The binder covers a patch of the target where helices run beside a short strand and its flanking loops. The target is a cathepsin propeptide inhibitor domain-containing protein from Dryophthorinae, and the binder is a nanobody that reaches it mainly through CDR3. All structures and binding effects here are computed estimates that only experiments could confirm.

Target sequence: MSNLLSVDEEWANFKTKFNKSYESEEESQKRYEIFKENYHKVLEHNKKYEAGEVTSSLAINQFSDQSSDEFSSQACGLKCGLKATGLKSTAPQ

Starting nanobody: QVQLVESGGGVVQPGRSLRLSCAASGSISSIHLMGWYRQAPGKQRELVASIRTETGYTNYADSVKGRFTISRDNSKNTMYLQMNSLKPEDTAVYYCYARVQLGDIGPFERVKDYWGQGTQVTVSS

In silico complex, binder last:
């Protein structure tokens, strides 16, 4: 079985767990592709965790259907108060 | 920073019951998921039951549904696994498990898993 089947199950669980509802099939497909990329990053990071290379693991959260750029714009408004148009978002870490 | 201590294991005859307890201490306010895993000789460790600390939502392995019940104390420091109608197939070391939320990093949640030392459950006639 390929990782795509595992990703599809995780996607369904993610939508149910975080009550996701998208306005169109086009948006749903866009969010799925972003989610898939993020989930693969989780898998790669967690290999490093199991190998002892990092001290914590990662999991999917409510923002996992967002790109890093998209999240940084929204999170900056929520977290740090950095709001100037034209500034680059801070790294999430 | 989280310590988990299991108790309640033992040897019982098929059809009998046992109640496992898991006492959590340390930085327990960040625990968002607790549960029980088990490992029989020569097998991989498998999830038995889990409970979400904020919602109380529970999840069970198919092999134990209707026989095992996971619950938490009002104090939220102790989790229980009530094991009814025990079968020889339930023989395993049972591990208490907790997942601590360390905080979000963008579209990811950082987590750390903690495990107890395990308690032996043996079901034999």
């Amino acid at each position: 079985m390929s990782n795509l089947l595992s990703v599809d199950e995780e996607w369904a669980n993610f939508k149910t767990k975080f009550n996701k509802s998208y306005e169109s099939e086009e948006e749903s497909q866009k969010r799925y592709e972003i989610f898939k990329e993020n989930y693969h990053k989780v898998l790669e990071h967690n290999k490093k965790y199991e190998a002892g290379e990092v001290t914590s693991s990662l999991a999917i959260n409510q923002f996992s259907d967002q790109s890093s750029d998209e999240f940084s714009s929204q999170a900056c408004g929520l977290k740090c108060g950095l709001k100037a148009t034209g500034l680059k978002s801070t790294a999430p870490q | 920073q989280v310590q988990l201590v299991e108790s309640g294991g033992g040897v019982v005859q098929p059809g009998r019951s046992l109640r496992l307890s898991c006492a959590a201490s340390g930085s327990i306010s960040s625990i968002h998921l607790m549960g029980w895993y088990r490992q029989a000789p020569g097998k991989q460790r498998e999830l038995v039951a889990s409970i979400r600390t904020e919602t109380g939502y529970t999840n069970y392995a198919d092999s134990v549904k209707g026989r095992f019940t996971i619950s938490r104390d009002n104090s939220k420091n102790t989790m229980y696994l009530q094991m009814n109608s025990l079968k020889p197939e339930d023989t395993a070391v049972y591990y208490c498990y907790a997942r601590v939320q360390l905080g979000d990093i963008g579209p990811f949640e950082r987590v750390k898993d903690y495990w107890g030392q395990g308690t032996q459950v043996t079901v034999s006639s």

Residues are numbered sequentially along each chain, without an antibody numbering scheme. Substitutions are always in the binder, in CDR3 unless stated, and each variant is built on and compared with the current lead, initially the starting nanobody.

We begin with aspartate 104 to lysine and phenylalanine 108 to proline. Asp104 only grazes the target's Asn61 and Phe63, while Phe108 rests against the target's Asn38, Lys41, Val42 and Leu58 and makes a backbone hydrogen bond to Asn61. The calculation disfavors the pair and gives no reliable pose. Proline lacks both the aromatic ring and a backbone NH, though the charge reversal could also contribute.

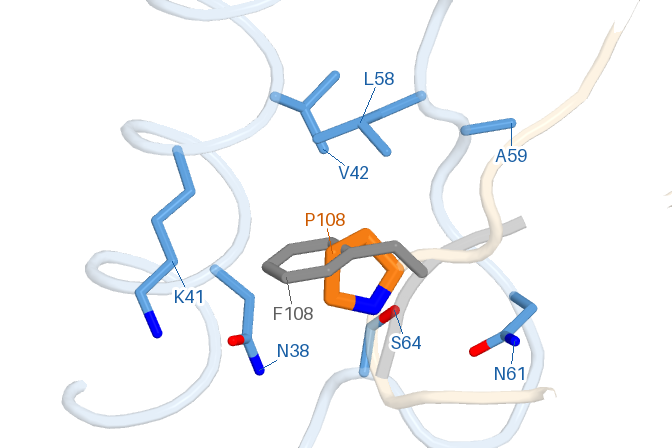
Phenylalanine 108 to proline near the target's Asn38, Val42, Leu58 and Asn61, with the old side chain gray, the new one orange and target residues blue. These views use one predicted model apiece and draw its polar contacts as dashes; some don't hold up in repeat predictions, and the text doesn't count them.

The next variant combines threonine 55 to serine, in CDR2, with valine 111 to tyrosine. The binder's Thr55 has no steady contact; Val111 lies against the target's Ser57 and pairs with its backbone. This variant is predicted to bind better and becomes the current lead. Tyr111 keeps the pairing, adds a backbone hydrogen bond to Ser57 and packs on the target's Ala59, which the binder's Glu109 stops doing. Since Ser55 makes no steady contact either, the larger ring covering the strand is the likelier cause.

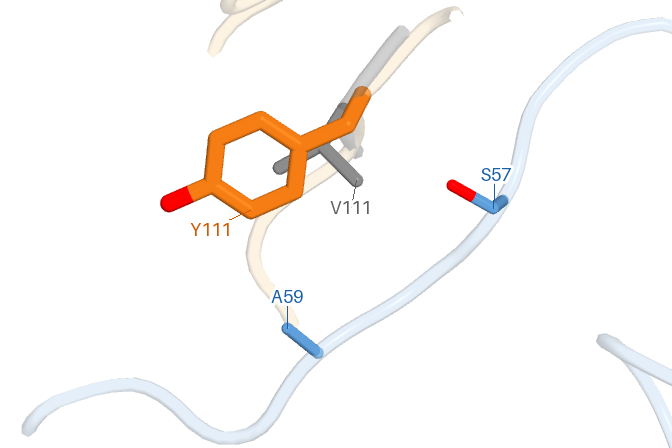
Valine 111 to tyrosine beside the target's Ser57 and Ala59.

Leucine 102 to aspartate comes with arginine 110 to proline. Leu102 brushes the target's Ser56, and Arg110 leans on its Leu58. The predicted effect is strongly negative, and the binder cannot be placed with confidence. Proline may distort the stretch that pairs with the target strand, but its effect is not separated from the aspartate's.

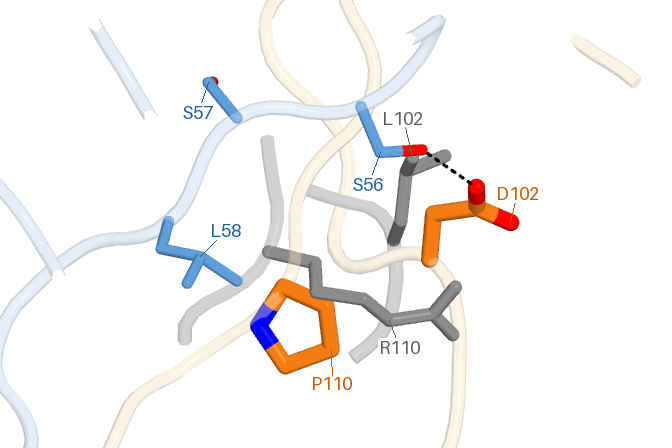
Arginine 110 to proline and leucine 102 to aspartate, with the target's Ser56, Ser57 and Leu58.

Leucine 102 to asparagine and phenylalanine 108 to methionine alter the light touch on the target's Ser56 and the ring between its helix and strand. The variant scores below the current lead, with an uncertain pose. Methionine is hydrophobic but flexible, and may fill that space less well than a flat ring.

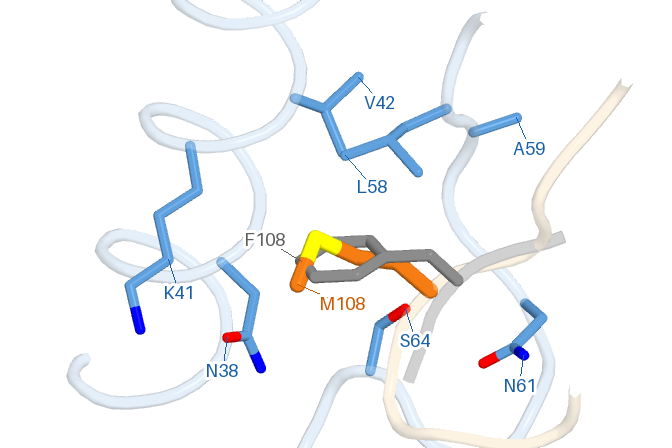
Phenylalanine 108 to methionine among the target's Asn38, Lys41, Val42 and Leu58.

Another variant carries leucine 102 to isoleucine, isoleucine 105 to leucine, proline 107 to serine and phenylalanine 108 to histidine. Leu102 and Ile105 touch little, whereas Pro107, next to the packed Phe108 ring, contacts the target's Asn38 and hydrogen-bonds through its backbone to Ser64. The set is predicted to destabilize the complex greatly, and no dependable pose emerges. A looser loop and a more polar ring are both plausible causes.

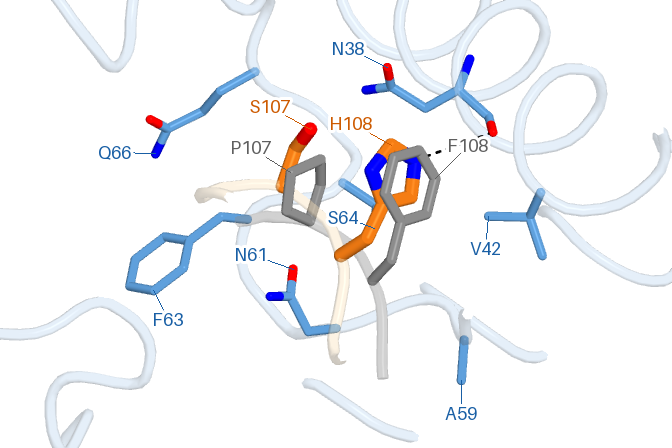
Phenylalanine 108 to histidine and proline 107 to serine, near the target's Asn38, Val42 and Ser64.

Glycine 106 to aspartate changes a residue whose backbone hydrogen-bonds to the target's Asn61. On its own it is predicted to bind worse, leaving the pose unresolved. Glycine allows backbone angles and close approaches that other residues find difficult, and the loop may rely on that.

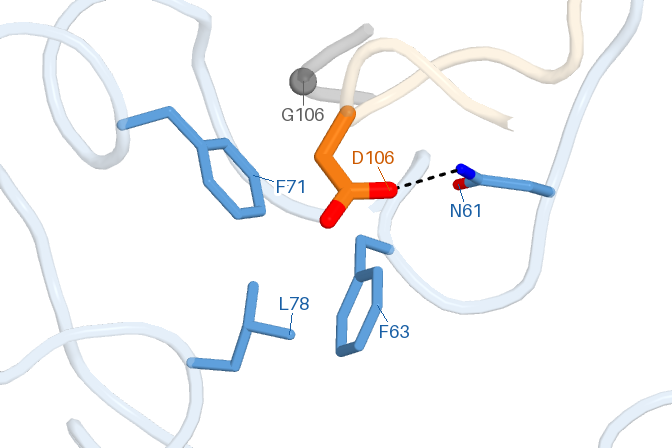
Glycine 106 to aspartate near the target's Asn61, Phe63 and Phe71.

Proline 107 to tyrosine is paired with glutamate 109 to isoleucine. Pro107 contacts the target's Asn38 and Ser64; Glu109 pairs with the backbone of its Ala59 and lies against Asn61. The variant scores about level with the current lead, which stays. Those contacts survive, and Tyr107 also reaches the target's Phe63, Ser68 and Phe71. Both positions seem to tolerate new side chains, but extra contact need not bring a predicted gain.

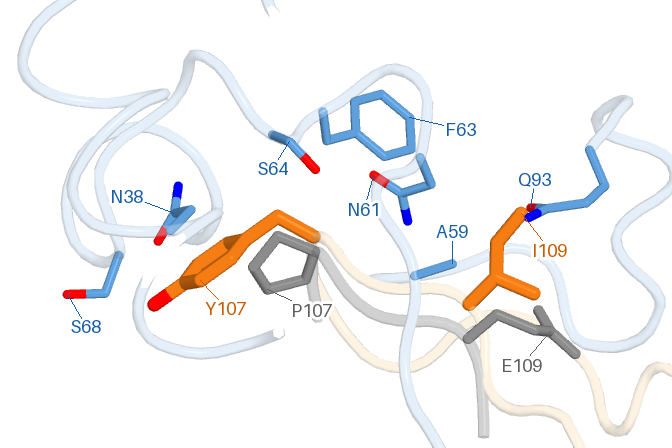
Proline 107 to tyrosine and glutamate 109 to isoleucine, with the target's Asn38, Ala59, Asn61 and Phe63.

Next come leucine 102 to isoleucine, isoleucine 105 to threonine, glycine 106 to alanine and aspartate 113 to serine. Leu102 and Ile105 are peripheral, but Gly106 bonds to the target's Asn61, and Asp113 packs on its Tyr49 and makes a backbone hydrogen bond to it. The calculation strongly disfavors this combination and finds no trustworthy placement. Disturbing anchors in separate parts of the loop may be responsible.

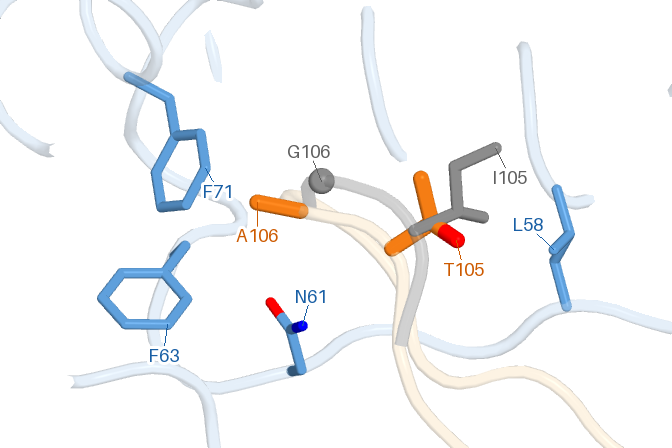
Glycine 106 to alanine and isoleucine 105 to threonine, near the target's Leu58, Asn61 and Phe63.

Glycine 106 to tryptophan and proline 107 to tyrosine put large rings where the backbone bonds to the target's Asn61 and Ser64. The result scores far below the current lead, without a convincing pose. Because Tyr107 was tolerated earlier, suspicion falls on the loss of glycine, or on the two rings crowding each other.

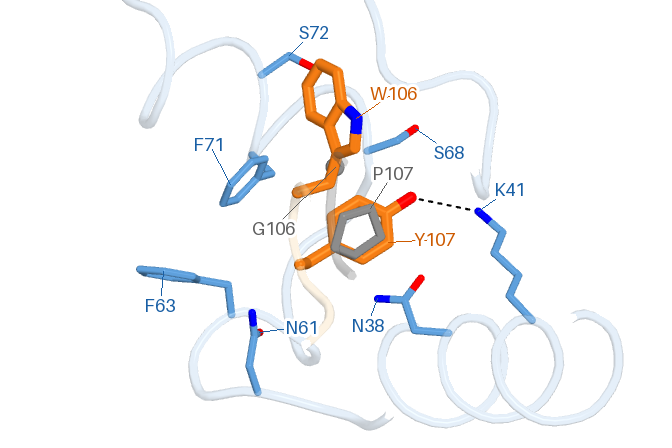
Proline 107 to tyrosine and glycine 106 to tryptophan, near the target's Asn38, Asn61, Phe63 and Phe71.

Arginine 99 to lysine keeps the positive charge on a residue that just skims the target's Ser57. The substitution is predicted to stabilize the complex and joins the current lead. Lys99 has no steady contact; elsewhere, the binder's Pro107 gains packing on the target's Phe63 and Arg110 loses its packing on Leu58. These contacts do not clearly explain the gain.

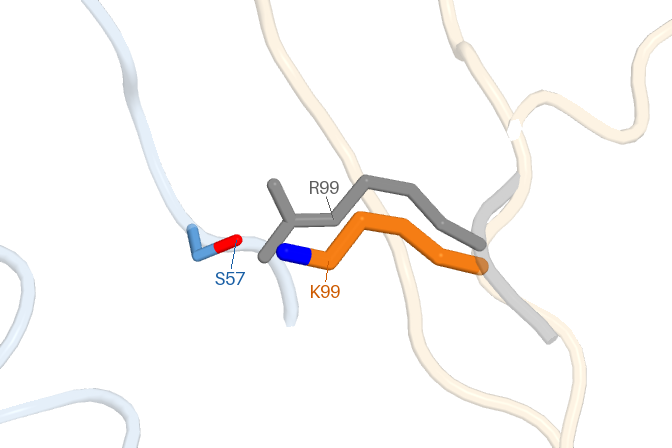
Arginine 99 to lysine near the target's Ser57.

Isoleucine 105 to leucine, phenylalanine 108 to isoleucine, tyrosine 111 to arginine and aspartate 113 to leucine arrive together. Ile105 now grazes the target's Leu58, Phe108 sits between helix and strand, Tyr111 contacts the target's Ser57 and Ala59, and Asp113 hydrogen-bonds to its Tyr49. Binding is predicted to be much worse. The pose shifts, with Leu105 meeting the target's Phe63 and Phe71 and Pro107 leaving Asn38. Arg111 holds the strand, but Ile108 loses the bond to Asn61 and Leu113 scarcely reaches Tyr49. The new hydrophobic contacts apparently cannot make up for the lost hydrogen bonds.

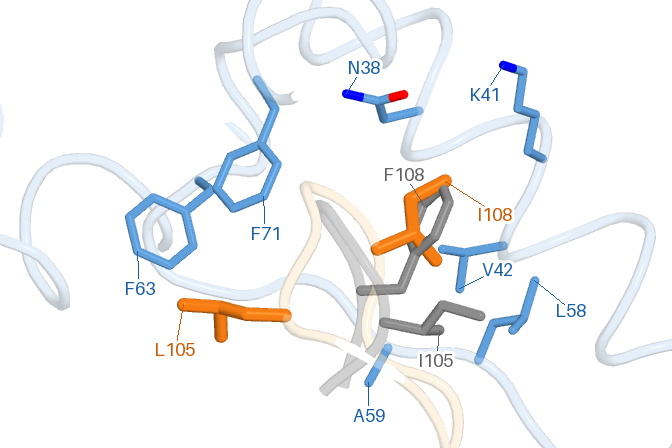
Phenylalanine 108 to isoleucine and isoleucine 105 to leucine, with the target's Val42, Leu58, Phe63 and Phe71.

Arginine 110 to glutamate reverses a charge in only faint contact with the target's Ser56, Ser57 and Leu58. The predicted effect is roughly neutral, so it is not kept at this point. Glu110 hydrogen-bonds to Ser56 and packs on Ser56 and Leu58, while the binder's Pro107 loses the target's Phe63. Gain and loss may cancel.

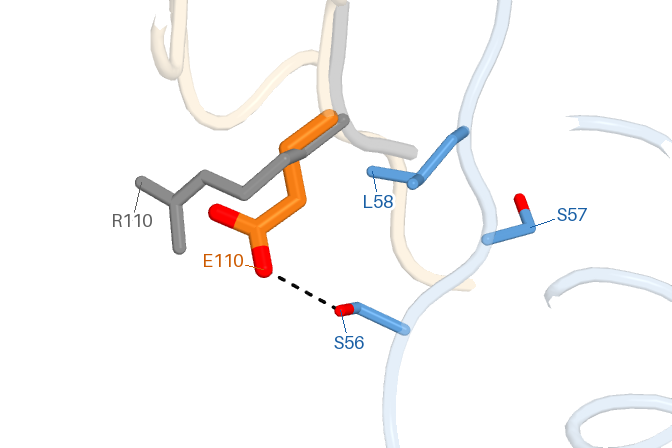
Arginine 110 to glutamate beside the target's Ser56, Ser57 and Leu58.

Aspartate 113 to glutamine lengthens and neutralizes a residue hydrogen-bonded to the target's Tyr49 through both backbone and side chain. It is disfavored by the calculation. The pose shifts and only the backbone bond remains, suggesting that the short carboxylate is well placed to accept a bond from the tyrosine hydroxyl.

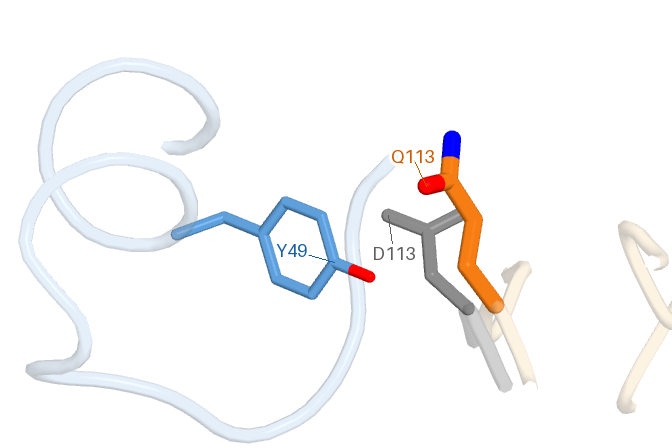
Aspartate 113 to glutamine beside the target's Tyr49.

Phenylalanine 108 to leucine changes only the ring that contacts the target's Asn38, Lys41, Val42 and Leu58. The variant scores below the current lead. Leu108 keeps Val42 and the bond to Asn61 and picks up the target's Ile60, but loses Asn38, Lys41 and Leu58; the binder's Pro107 trades Asn38 for Ser68 and Phe71. Hydrophobicity alone seems insufficient, probably because the broad ring is what spans helix and strand.

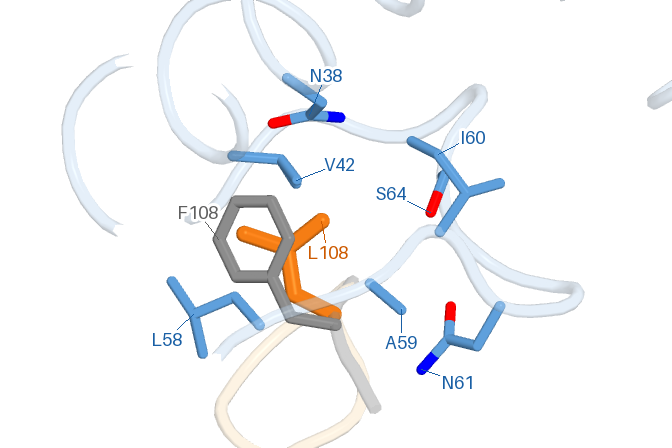
Phenylalanine 108 to leucine among the target's Asn38, Val42, Leu58 and Ile60.

Aspartate 104 to alanine, phenylalanine 108 to glutamine, glutamate 109 to methionine and lysine 112 to leucine form another set. Besides the packing of Phe108, the old residues supply hydrogen bonds from Asp104 to the target's Asn61, from Glu109 to its Ala59 backbone and from Lys112 to its Thr55 backbone. The predicted effect is large and negative, with no settled pose. Losing the ring and polar side chains together could explain it, though no single substitution can be blamed.

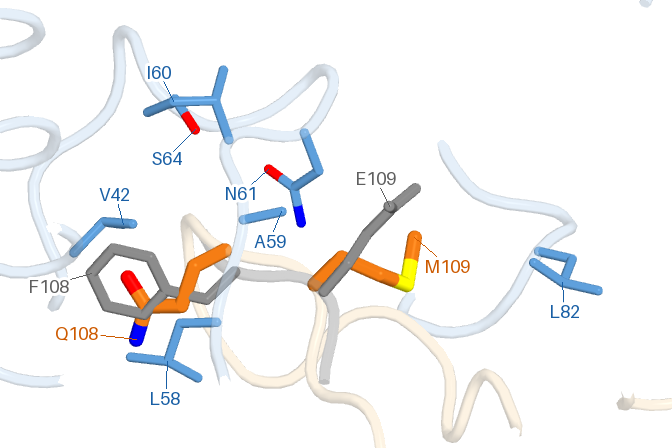
Phenylalanine 108 to glutamine and glutamate 109 to methionine, near the target's Val42, Leu58, Ala59 and Asn61.

Glycine 106 to arginine puts a long, positive side chain at the backbone contact with the target's Asn61. This is predicted to destabilize the complex. Arg106 packs on the target's Phe63 and Phe71, and the binder's Pro107 also reaches Phe71, but the Asn61 bond disappears. With both charges disfavored here, backbone geometry is a likelier explanation than electrostatics.

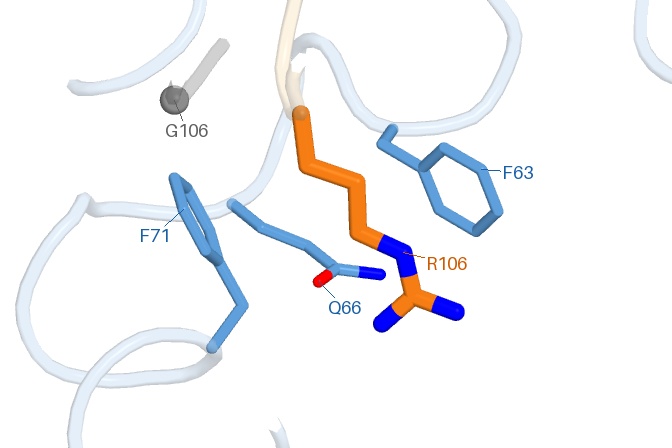
Glycine 106 to arginine near the target's Phe63, Gln66 and Phe71.

Isoleucine 28 to threonine, in CDR1, accompanies glutamine 101 to tyrosine, glutamate 109 to alanine and arginine 110 to glutamate. Ile28 and Gln101 have no steady contacts, Glu109 pairs with the target's Ala59, and Arg110 lightly touches its Ser56, Ser57 and Leu58. The calculation favors this variant, making it the current lead. In a shifted pose, Ala109 keeps the backbone pairing, Glu110 bonds to Ser56 and packs on Ser56 and Leu58, and Pro107 leaves the target's Phe63. Thr28 and Tyr101 make no steady contact. Glu110 alone was neutral, so the gain seems to need its companions, perhaps because Ala109 removes a neighboring negative charge.

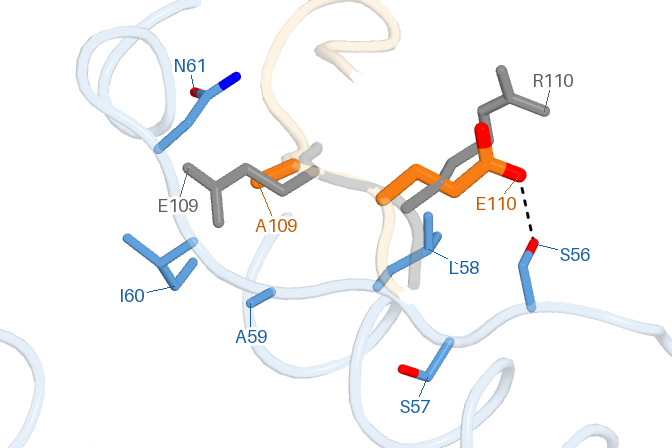
Glutamate 109 to alanine and arginine 110 to glutamate, along the target's Ser56, Leu58 and Ala59.

Threonine 53 to valine, in CDR2, swaps a hydroxyl for a methyl on a residue with no steady target contact. Predicted binding is essentially unchanged, and the substitution is not kept. Val53 likewise stays off the interface.

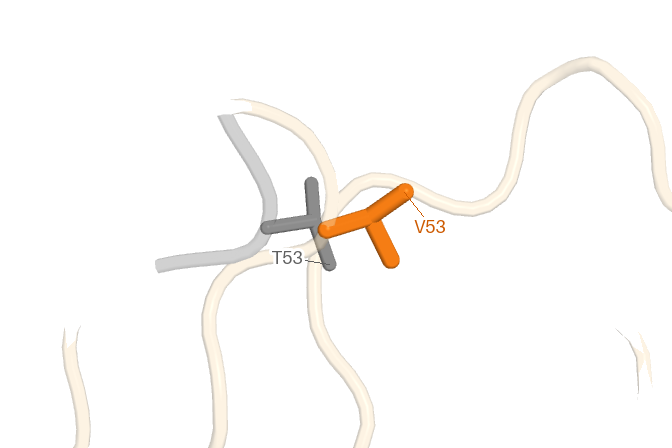
Threonine 53 to valine, with no target residue close enough to be drawn.

The best design overall therefore carries Thr28, Ser55, Lys99, Tyr101, Ala109, Glu110 and Tyr111. It is predicted to bind far better than the starting nanobody, with moderate confidence in the modelled interface.

Final nanobody: QVQLVESGGGVVQPGRSLRLSCAASGSTSSIHLMGWYRQAPGKQRELVASIRTESGYTNYADSVKGRFTISRDNSKNTMYLQMNSLKPEDTAVYYCYAKVYLGDIGPFAEYKDYWGQGTQVTVSS

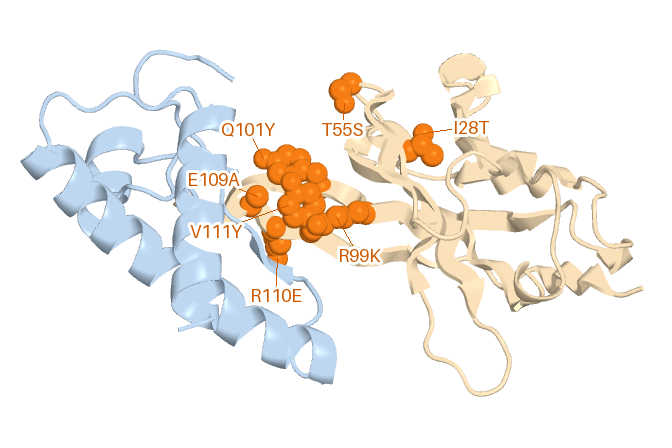
The whole final complex, with the target pale blue, the binder pale orange and side chains that differ from the start as orange spheres.

On this target, the predictions favor a CDR3 that pairs with the exposed strand and is anchored on either side. Binder position 108 prefers phenylalanine, spanning the target's Asn38, Lys41, Val42 and Leu58. Position 106 prefers glycine, with its backbone bonded to the target's Asn61, which Asp104 also engages. Position 113 prefers aspartate for the target's Tyr49. Positions 109 and 111 pair through their backbones with the target's Ala59 and Ser57; alanine suffices at 109, and the favored designs have tyrosine at 111. Position 110 accommodates a glutamate facing the target's Ser56, position 107 can be proline or tyrosine, and lysine is favored over arginine at 99 for unclear reasons.

The predictions argue against adding a side chain at 106, replacing the ring at 108 or giving up the carboxylate at 113, and, less certainly, against proline in the strand-pairing stretch. They also offer no support for trading the anchoring hydrogen bonds for extra packing on the target's Phe63 and Phe71.